The target is a DUF4177 domain-containing protein from Microbacterium: MANRTRFITIDTRQYTEAAGEIASNRARQQREEDLNAYGTQGYALLSTVTIPTHDGLRIVDTLARTDESY

The starting design is a 93-residue minibinder: SNNVDFEFYDPKDQEIFEKLFPDKEYTKENVGKIAKIVFEEIQDEKAIIVLLSVATIIVIAQNPGLLEDVRKVLADPSLTGEQMIEALLKMAQ

Predicted structure:
Amino acid sequence: MANRTRFITIDTRQYTEAAGEIASNRARQQREEDLNAYGTQGYALLSTVTIPTHDGLRIVDTLARTDESY
Amino acid sequence: SNNVDFEFYDPKDQEIFEKLFPDKEYTKENVGKIAKIVFEEIQDEKAIIVLLSVATIIVIAQNPGLLEDVRKVLADPSLTGEQMIEALLKMAQ
């Protein structure tokens, strides 16, 4: 079986305004849970970047797992 | 050789990804063509994020030794999303 690399991107929304604080906190908690869950499945976190948006930012995580061949 | 599976956790990002890359062709030339459409016609924030993710993965899949160079581009506050894509595509074959 050949090597197969699987990539996944997780995109987490954050708001600048105070009215979005609860949603932002919940999104960060969900992100942490997702990263941990993918970590137990053998995914490595390759990159985390933040991208500005008009009302806040997005946290974009790139994860990868390489399935080894026999 | 490397087989690459590419997906997005968020179903809405995955929908945009499938719309932009219906043939799943991840060549430098096709990604560049799609980028032009995104920046000139669509100009959607999520489409730009999807495009950045695809470009990043293409570079890393072709040459994992470029990961640090990719991170420098994505972390550079002076670059626009379009400039980031151009820099990443220059790293790709």

The site lies mainly on the target's beta strands. It offers hydrophobic side chains (Phe7, Leu46, Val49, Ile51, Val60), polar ones (Thr5, Thr9, Ser47) and charged ones (Arg4, Asp11, Arg13, Arg58), bordered by helical Asp34 and Tyr38 and a loop carrying His54. All structures here are computed, and each change in binding reflects a prediction model's assessment of the interface, not a measurement. Each step edits the parent, meaning the best binder so far.

How does Asn2Ser, in the binder's opening loop, affect the favourability of binding?

Result: It is predicted to be essentially unaffected, so the parent stays. The starting design has no reliable placement on the target, which leaves no old contacts to compare. The new serine, small and polar like asparagine, makes no consistent contact.

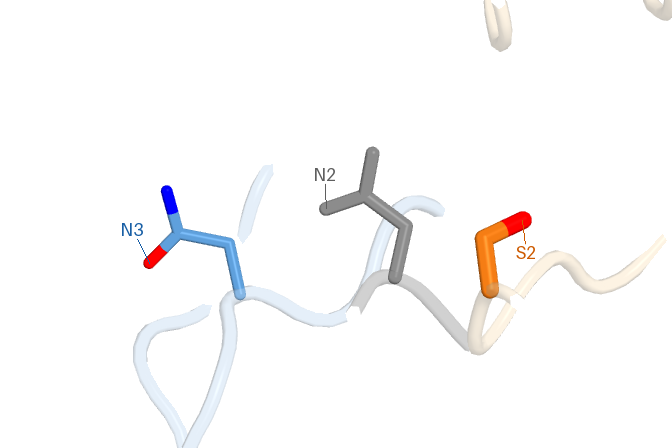
Asn2Ser near target Asn3, with the old side chain in gray, the new one in orange and the target in blue. The close-ups each come from a single predicted structure, whose polar contacts are dashed; the description keeps to bonds found in a majority of the models.

We need a binder at least as good as the parent. Does Ile49Leu, in helix 3, clear that bar?

Result: No, it is predicted to fall short. Leucine keeps the size and hydrophobicity of isoleucine but branches farther from the backbone. Neither design docks convincingly, so contacts cannot explain the loss.

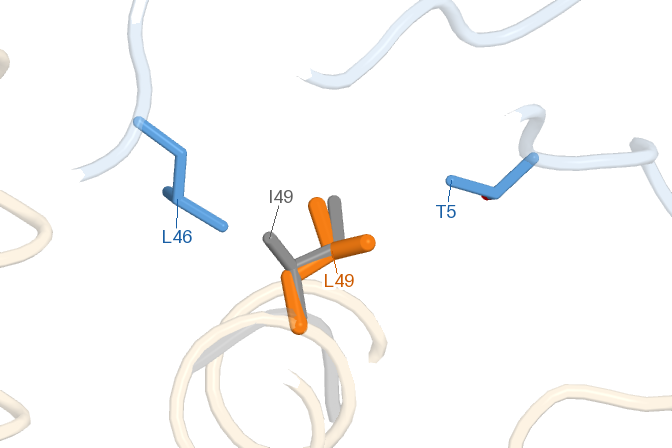
Ile49Leu with target Thr5 and Leu46, the parent overlaid on the variant's pose.

Does Gly32Lys, in helix 2, improve or worsen binding?

Result: Neither; it looks neutral in the model and is not kept. Lysine generally suits a helix better than glycine and adds a positive charge, but here it finds no lasting partner on the target.

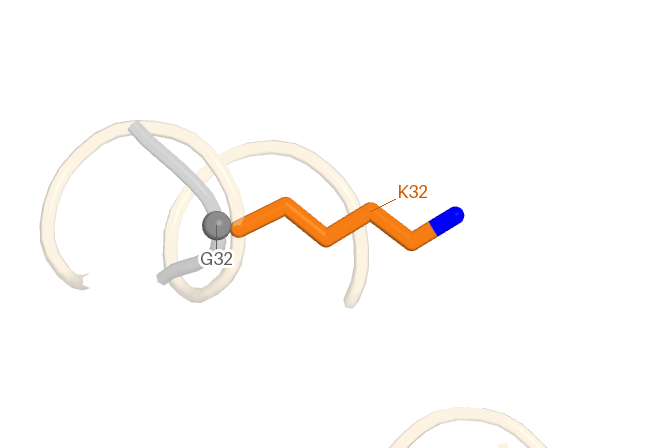
Gly32Lys, with no target residue near enough to show.

What happens to the favourability of binding with Glu45Arg, in helix 3?

Result: It is predicted to go down. The edit replaces an acid with a longer, positive side chain. The site's arginines might make that charge unwelcome, but there is no dependable pose to check this against.

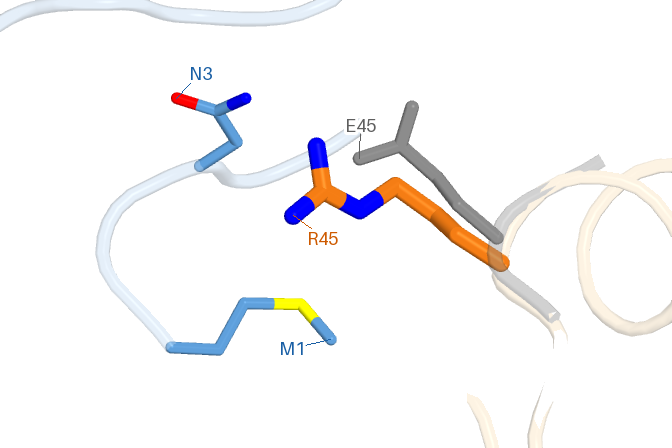
Glu45Arg with target Met1 and Asn3, the parent overlaid on the variant's pose.

Does Phe6Leu + Ile49Trp at least match the parent?

Result: No, its predicted binding is weaker. Strand 1 of the binder loses an aromatic ring while helix 3 gains a bulky one. The placement remains uncertain, and neither edit can be blamed alone.

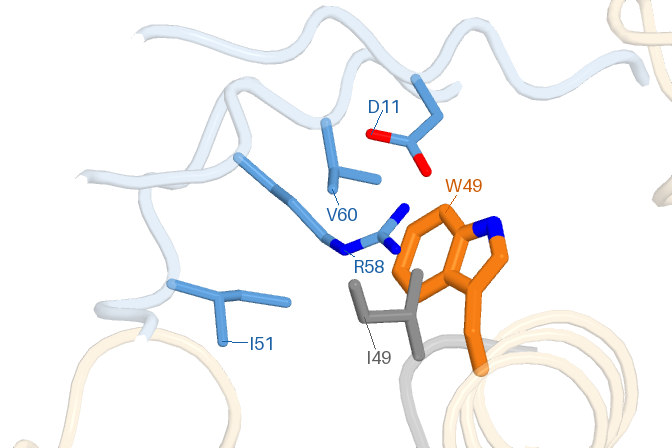
Ile49Trp among target Asp11, Ile51, Arg58 and Val60.

Can you tell whether Glu7Ser, in strand 1, helps or harms binding?

Result: It harms predicted binding. Serine removes a negative charge and shortens the side chain, but without a trustworthy model of the complex we cannot say which change matters.

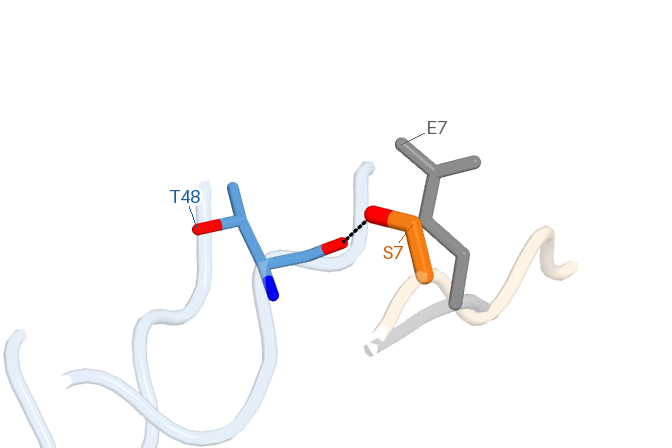
Glu7Ser with target Thr48, the parent overlaid on the variant's pose.

How is the favourability of binding affected by Asn3Gln, also in strand 1?

Result: It stays about the same in the prediction, and the parent is retained. The binder's Gln3 forms backbone hydrogen bonds with target Asn3 and Thr5 and rests against target Arg4. Such bonds do not require a particular side chain, which may be why a longer amide adds little.

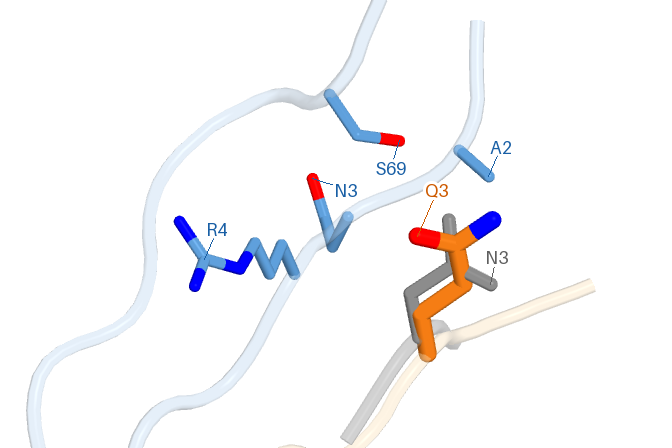
Asn3Gln with target Ala2, Asn3, Arg4 and Ser69.

Is Asp13Gln + Ile57Leu at least as good as the parent?

Result: No, the model puts it behind. The pair removes a charge from helix 1 and reshapes a hydrophobic side chain in helix 3. No clear binding arrangement emerges, and the two effects cannot be separated.

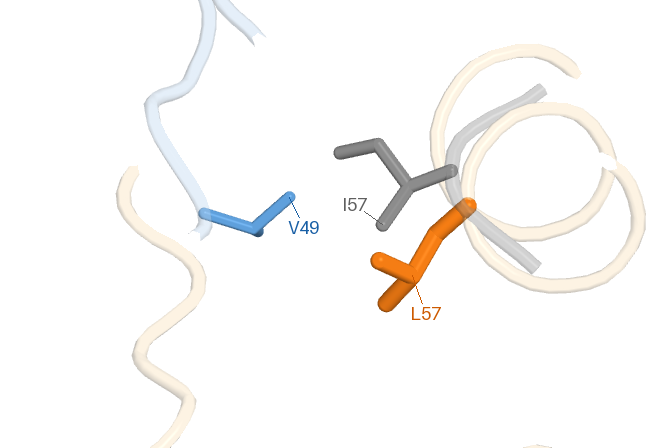
Ile57Leu with target Val49, the parent overlaid on the variant's pose.

Does Ser53Gln, in helix 3, strengthen or weaken binding?

Result: It is expected to weaken it. Glutamine is still polar but needs more room than serine. The position may prefer a small residue, although the docking is too uncertain to show any crowding.

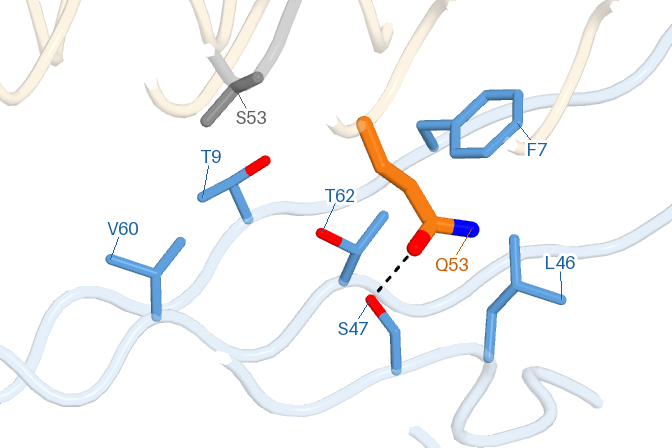
Ser53Gln with target Phe7, Thr9, Leu46, Ser47, Val60 and Thr62.

What does Asn2Ile, back in the opening loop, do to the favourability of binding?

Result: It lowers it, according to the model. Since serine is tolerated here, this position may suit a polar residue better than a branched hydrophobic one. There are no reliable contacts to confirm that.

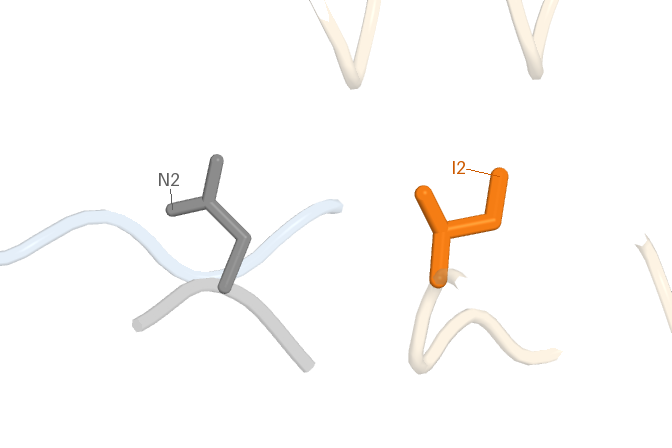
Asn2Ile, the parent overlaid on the variant's pose, with no target residue close enough to draw.

Does Ile57Tyr + Leu74Ile meet the standard set by the parent?

Result: No, it is predicted to bind less well. Helix 3 gains a large aromatic side chain, and helix 4 gains a beta-branched one, generally less comfortable in a helix. Either could contribute, and the unsettled pose does not distinguish them.

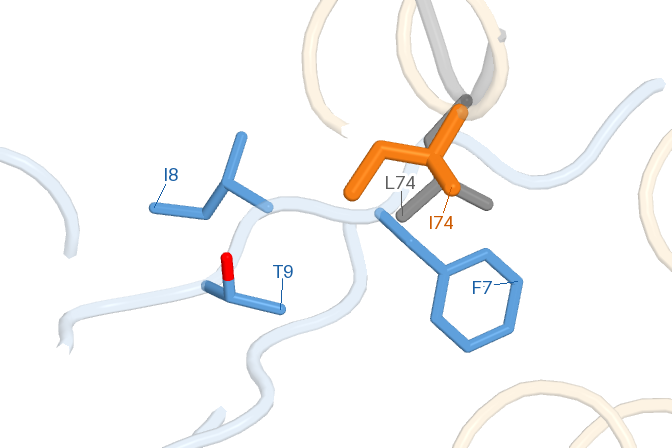
Leu74Ile with target Phe7, Ile8 and Thr9, the parent overlaid on the variant's pose.

Is binding better or worse with Ser53Glu + Ile57Arg?

Result: Worse, in the prediction. Two long, charged side chains now sit one turn apart on helix 3. They could make that face costly to bury, though the model again gives no firm placement.

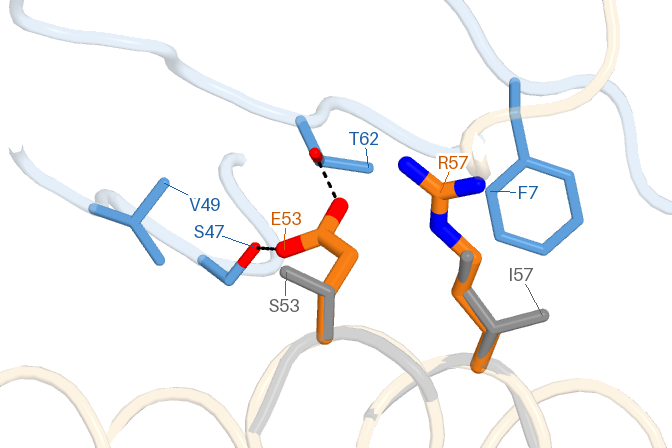
Ser53Glu + Ile57Arg with target Phe7, Ser47, Val49 and Thr62, the parent overlaid on the variant's pose.

How does the favourability of binding respond to Phe6Ile, in strand 1?

Result: It is predicted to rise greatly, and this variant becomes the parent. The binder now has a well-defined pose, yet its Ile6 only grazes target Phe7, so direct contact hardly explains the gain. Beta-branched residues favour strands, and isoleucine may help this one pair with the target. The earlier leucine at this position came with Ile49Trp, so it offers no clean comparison.

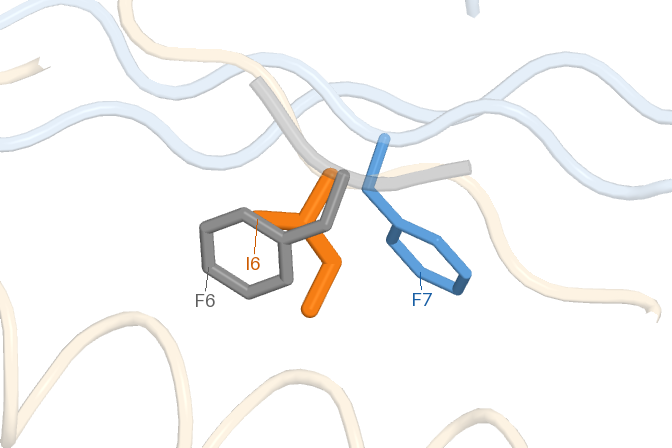
Phe6Ile beside target Phe7.

Does Phe8Ile, two residues along the same strand, hold its own against the parent?

Result: No, predicted binding falls short. The binder's Phe8 lies against target Thr9, whereas isoleucine only brushes target Ile8 and Thr9. Elsewhere, target Asp11 loses its salt bridge to binder Lys46 and its packing with binder Asp13. Binder Leu67 gains contact with target Ser47, and binder Asp10 no longer sits near the like charge of target Asp11, but these apparently do not compensate. The ring's reach may matter more here than strand preference.

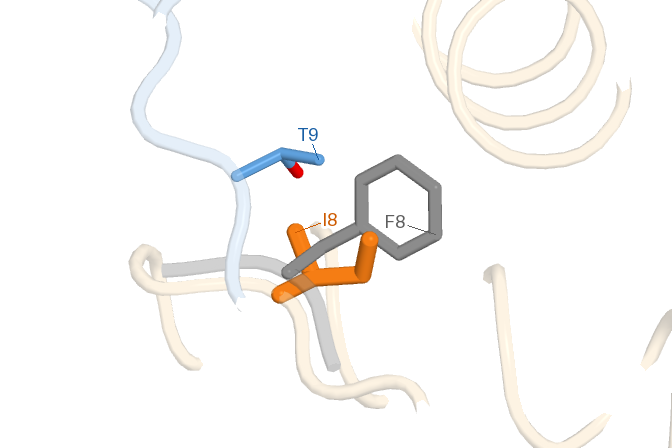
Phe8Ile beside target Thr9.

Can you tell whether Asp13Lys, in helix 1, improves or worsens binding?

Result: It worsens predicted binding by a wide margin. The binder's Asp13 sits against target Asp11, acid beside acid, and lysine turns that pairing into a salt bridge. However, it also lies close to the positive Arg58 of the target. Binder Lys46 loses its own bridge to target Asp11, and binder Ile49 and Leu52 lose their packing against target Val60 and Ile51, respectively. One attractive pair seems to come at the expense of its surroundings.

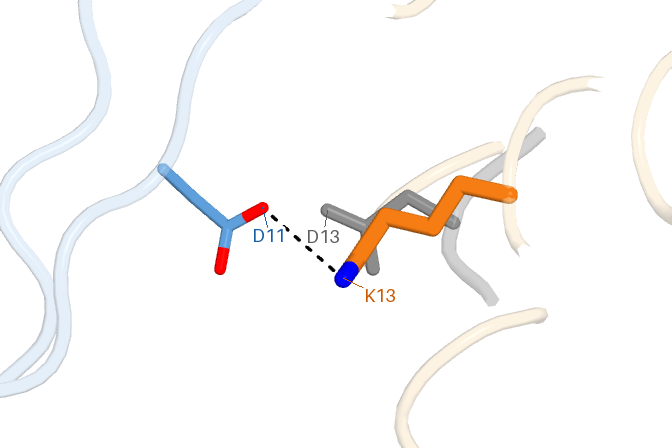
Asp13Lys beside target Asp11.

How is the favourability of binding affected by Tyr9Glu + Leu52Glu?

Result: It is predicted to drop steeply, and the binder no longer docks reliably. In the parent, Tyr9, in the loop after strand 1, makes a backbone hydrogen bond with target Thr9, lies against target Ile10 and Asp34, and hydrogen bonds to that aspartate. Binder Leu52, in helix 3, meets target Ile51. The edits would put one acid beside another and a second against a hydrophobic side chain, and either could account for the loss.

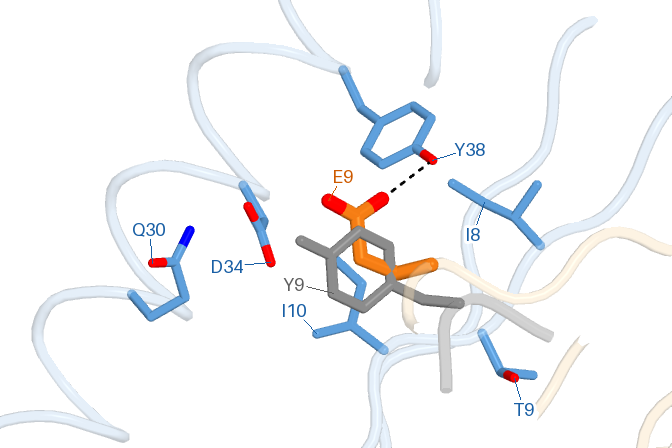
Tyr9Glu with target Ile8, Thr9, Ile10, Gln30, Asp34 and Tyr38.

Does Tyr9Lys + Met84Lys clear the bar set by the parent?

Result: Yes, it is predicted to surpass it by far, and both edits are carried forward. Binder Lys9 keeps the backbone bond to target Thr9, lies along target Asp34 and Tyr38, and replaces tyrosine's hydrogen bond to Asp34 with a salt bridge. In helix 5, where Met84 has no consistent contact, Lys84 just reaches target Ile51 and Pro52. Packing is lost between binder Asp13 and target Asp11, and between binder Ile49 and target Val60. The salt bridge is a plausible contributor, but neither edit is tested alone.

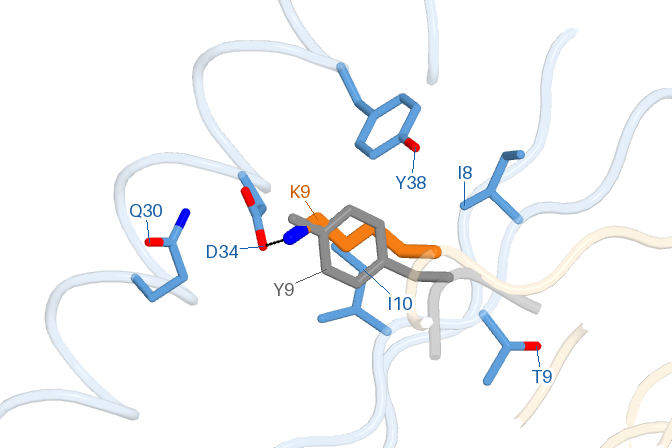
Tyr9Lys with target Ile8, Thr9, Ile10, Gln30, Asp34 and Tyr38.

Does Lys46Asp, in helix 3, help or harm binding?

Result: It improves predicted binding and is kept. In the parent, Lys46 sits near the like charge of target Arg58, whereas aspartate forms salt bridges with target Arg13 and Arg58. Binder Asp10 and Asp13 also gain bridges to target Arg13, and Asp13 again touches target Asp11, while binder Glu45 gives up its bridge to target Arg58. Reversing the charge appears to let a group of binder acids engage the target's arginines together.

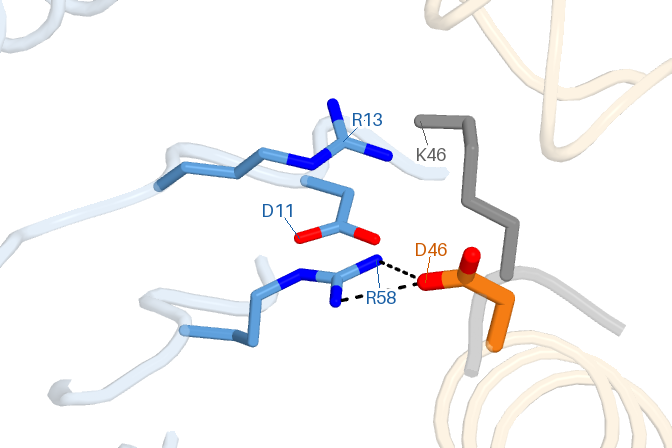
Lys46Asp with target Asp11, Arg13 and Arg58.

The best design overall carries Phe6Ile + Tyr9Lys + Lys46Asp + Met84Lys. Its interface is modelled with confidence, and it is predicted to bind far better than the start.

Its sequence is: SNNVDIEFKDPKDQEIFEKLFPDKEYTKENVGKIAKIVFEEIQDEDAIIVLLSVATIIVIAQNPGLLEDVRKVLADPSLTGEQKIEALLKMAQ

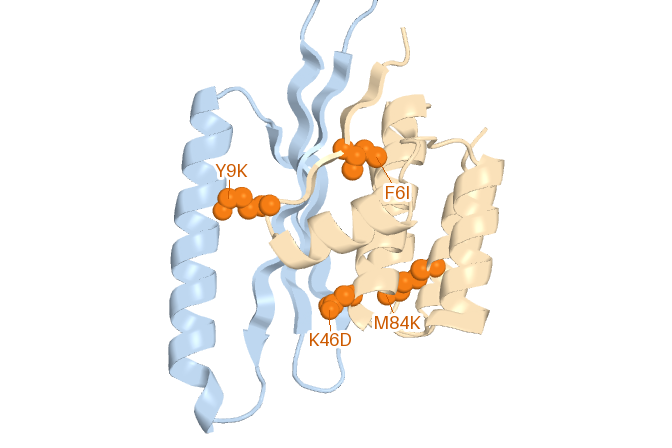
The whole final complex, with the target in pale blue, the binder in pale orange and the side chains that differ from the start as orange spheres.

The predictions favour a binder that pairs a strand with the target's own. Binder Asn3, Asp5, Glu7 and Lys9 make backbone hydrogen bonds along target Thr5, Phe7 and Thr9, and binder Asp5 adds a salt bridge to target Arg4. Within the binder's strand, isoleucine is preferred to phenylalanine at position 6, but the reverse holds at position 8.

They also favour charges matched to each neighbourhood. Binder Asp10, Asp13 and Asp46 gather around target Arg13, with the last two also reaching target Arg58, while binder Glu45 hydrogen bonds to target His54. Lysine at binder position 9 complements target Asp34, although its benefit is seen only together with Met84Lys.

The helices supply mostly hydrophobic packing. Binder Ile49 and Leu52 cover target Ile51, binder Ile57 and Ala61 meet target Phe7, and binder Leu67 and Leu74 rest on target Leu46 and Val49. Among them, the binder's small Ser53 hydrogen bonds to target Thr9. Every variant that alters binder position 49, 52, 53 or 57 fares worse, though often with a second edit present. The predictions therefore favour leaving that face intact, and avoiding positive charge at binder positions 13, 45 and 46 and, less certainly, an acid at position 9.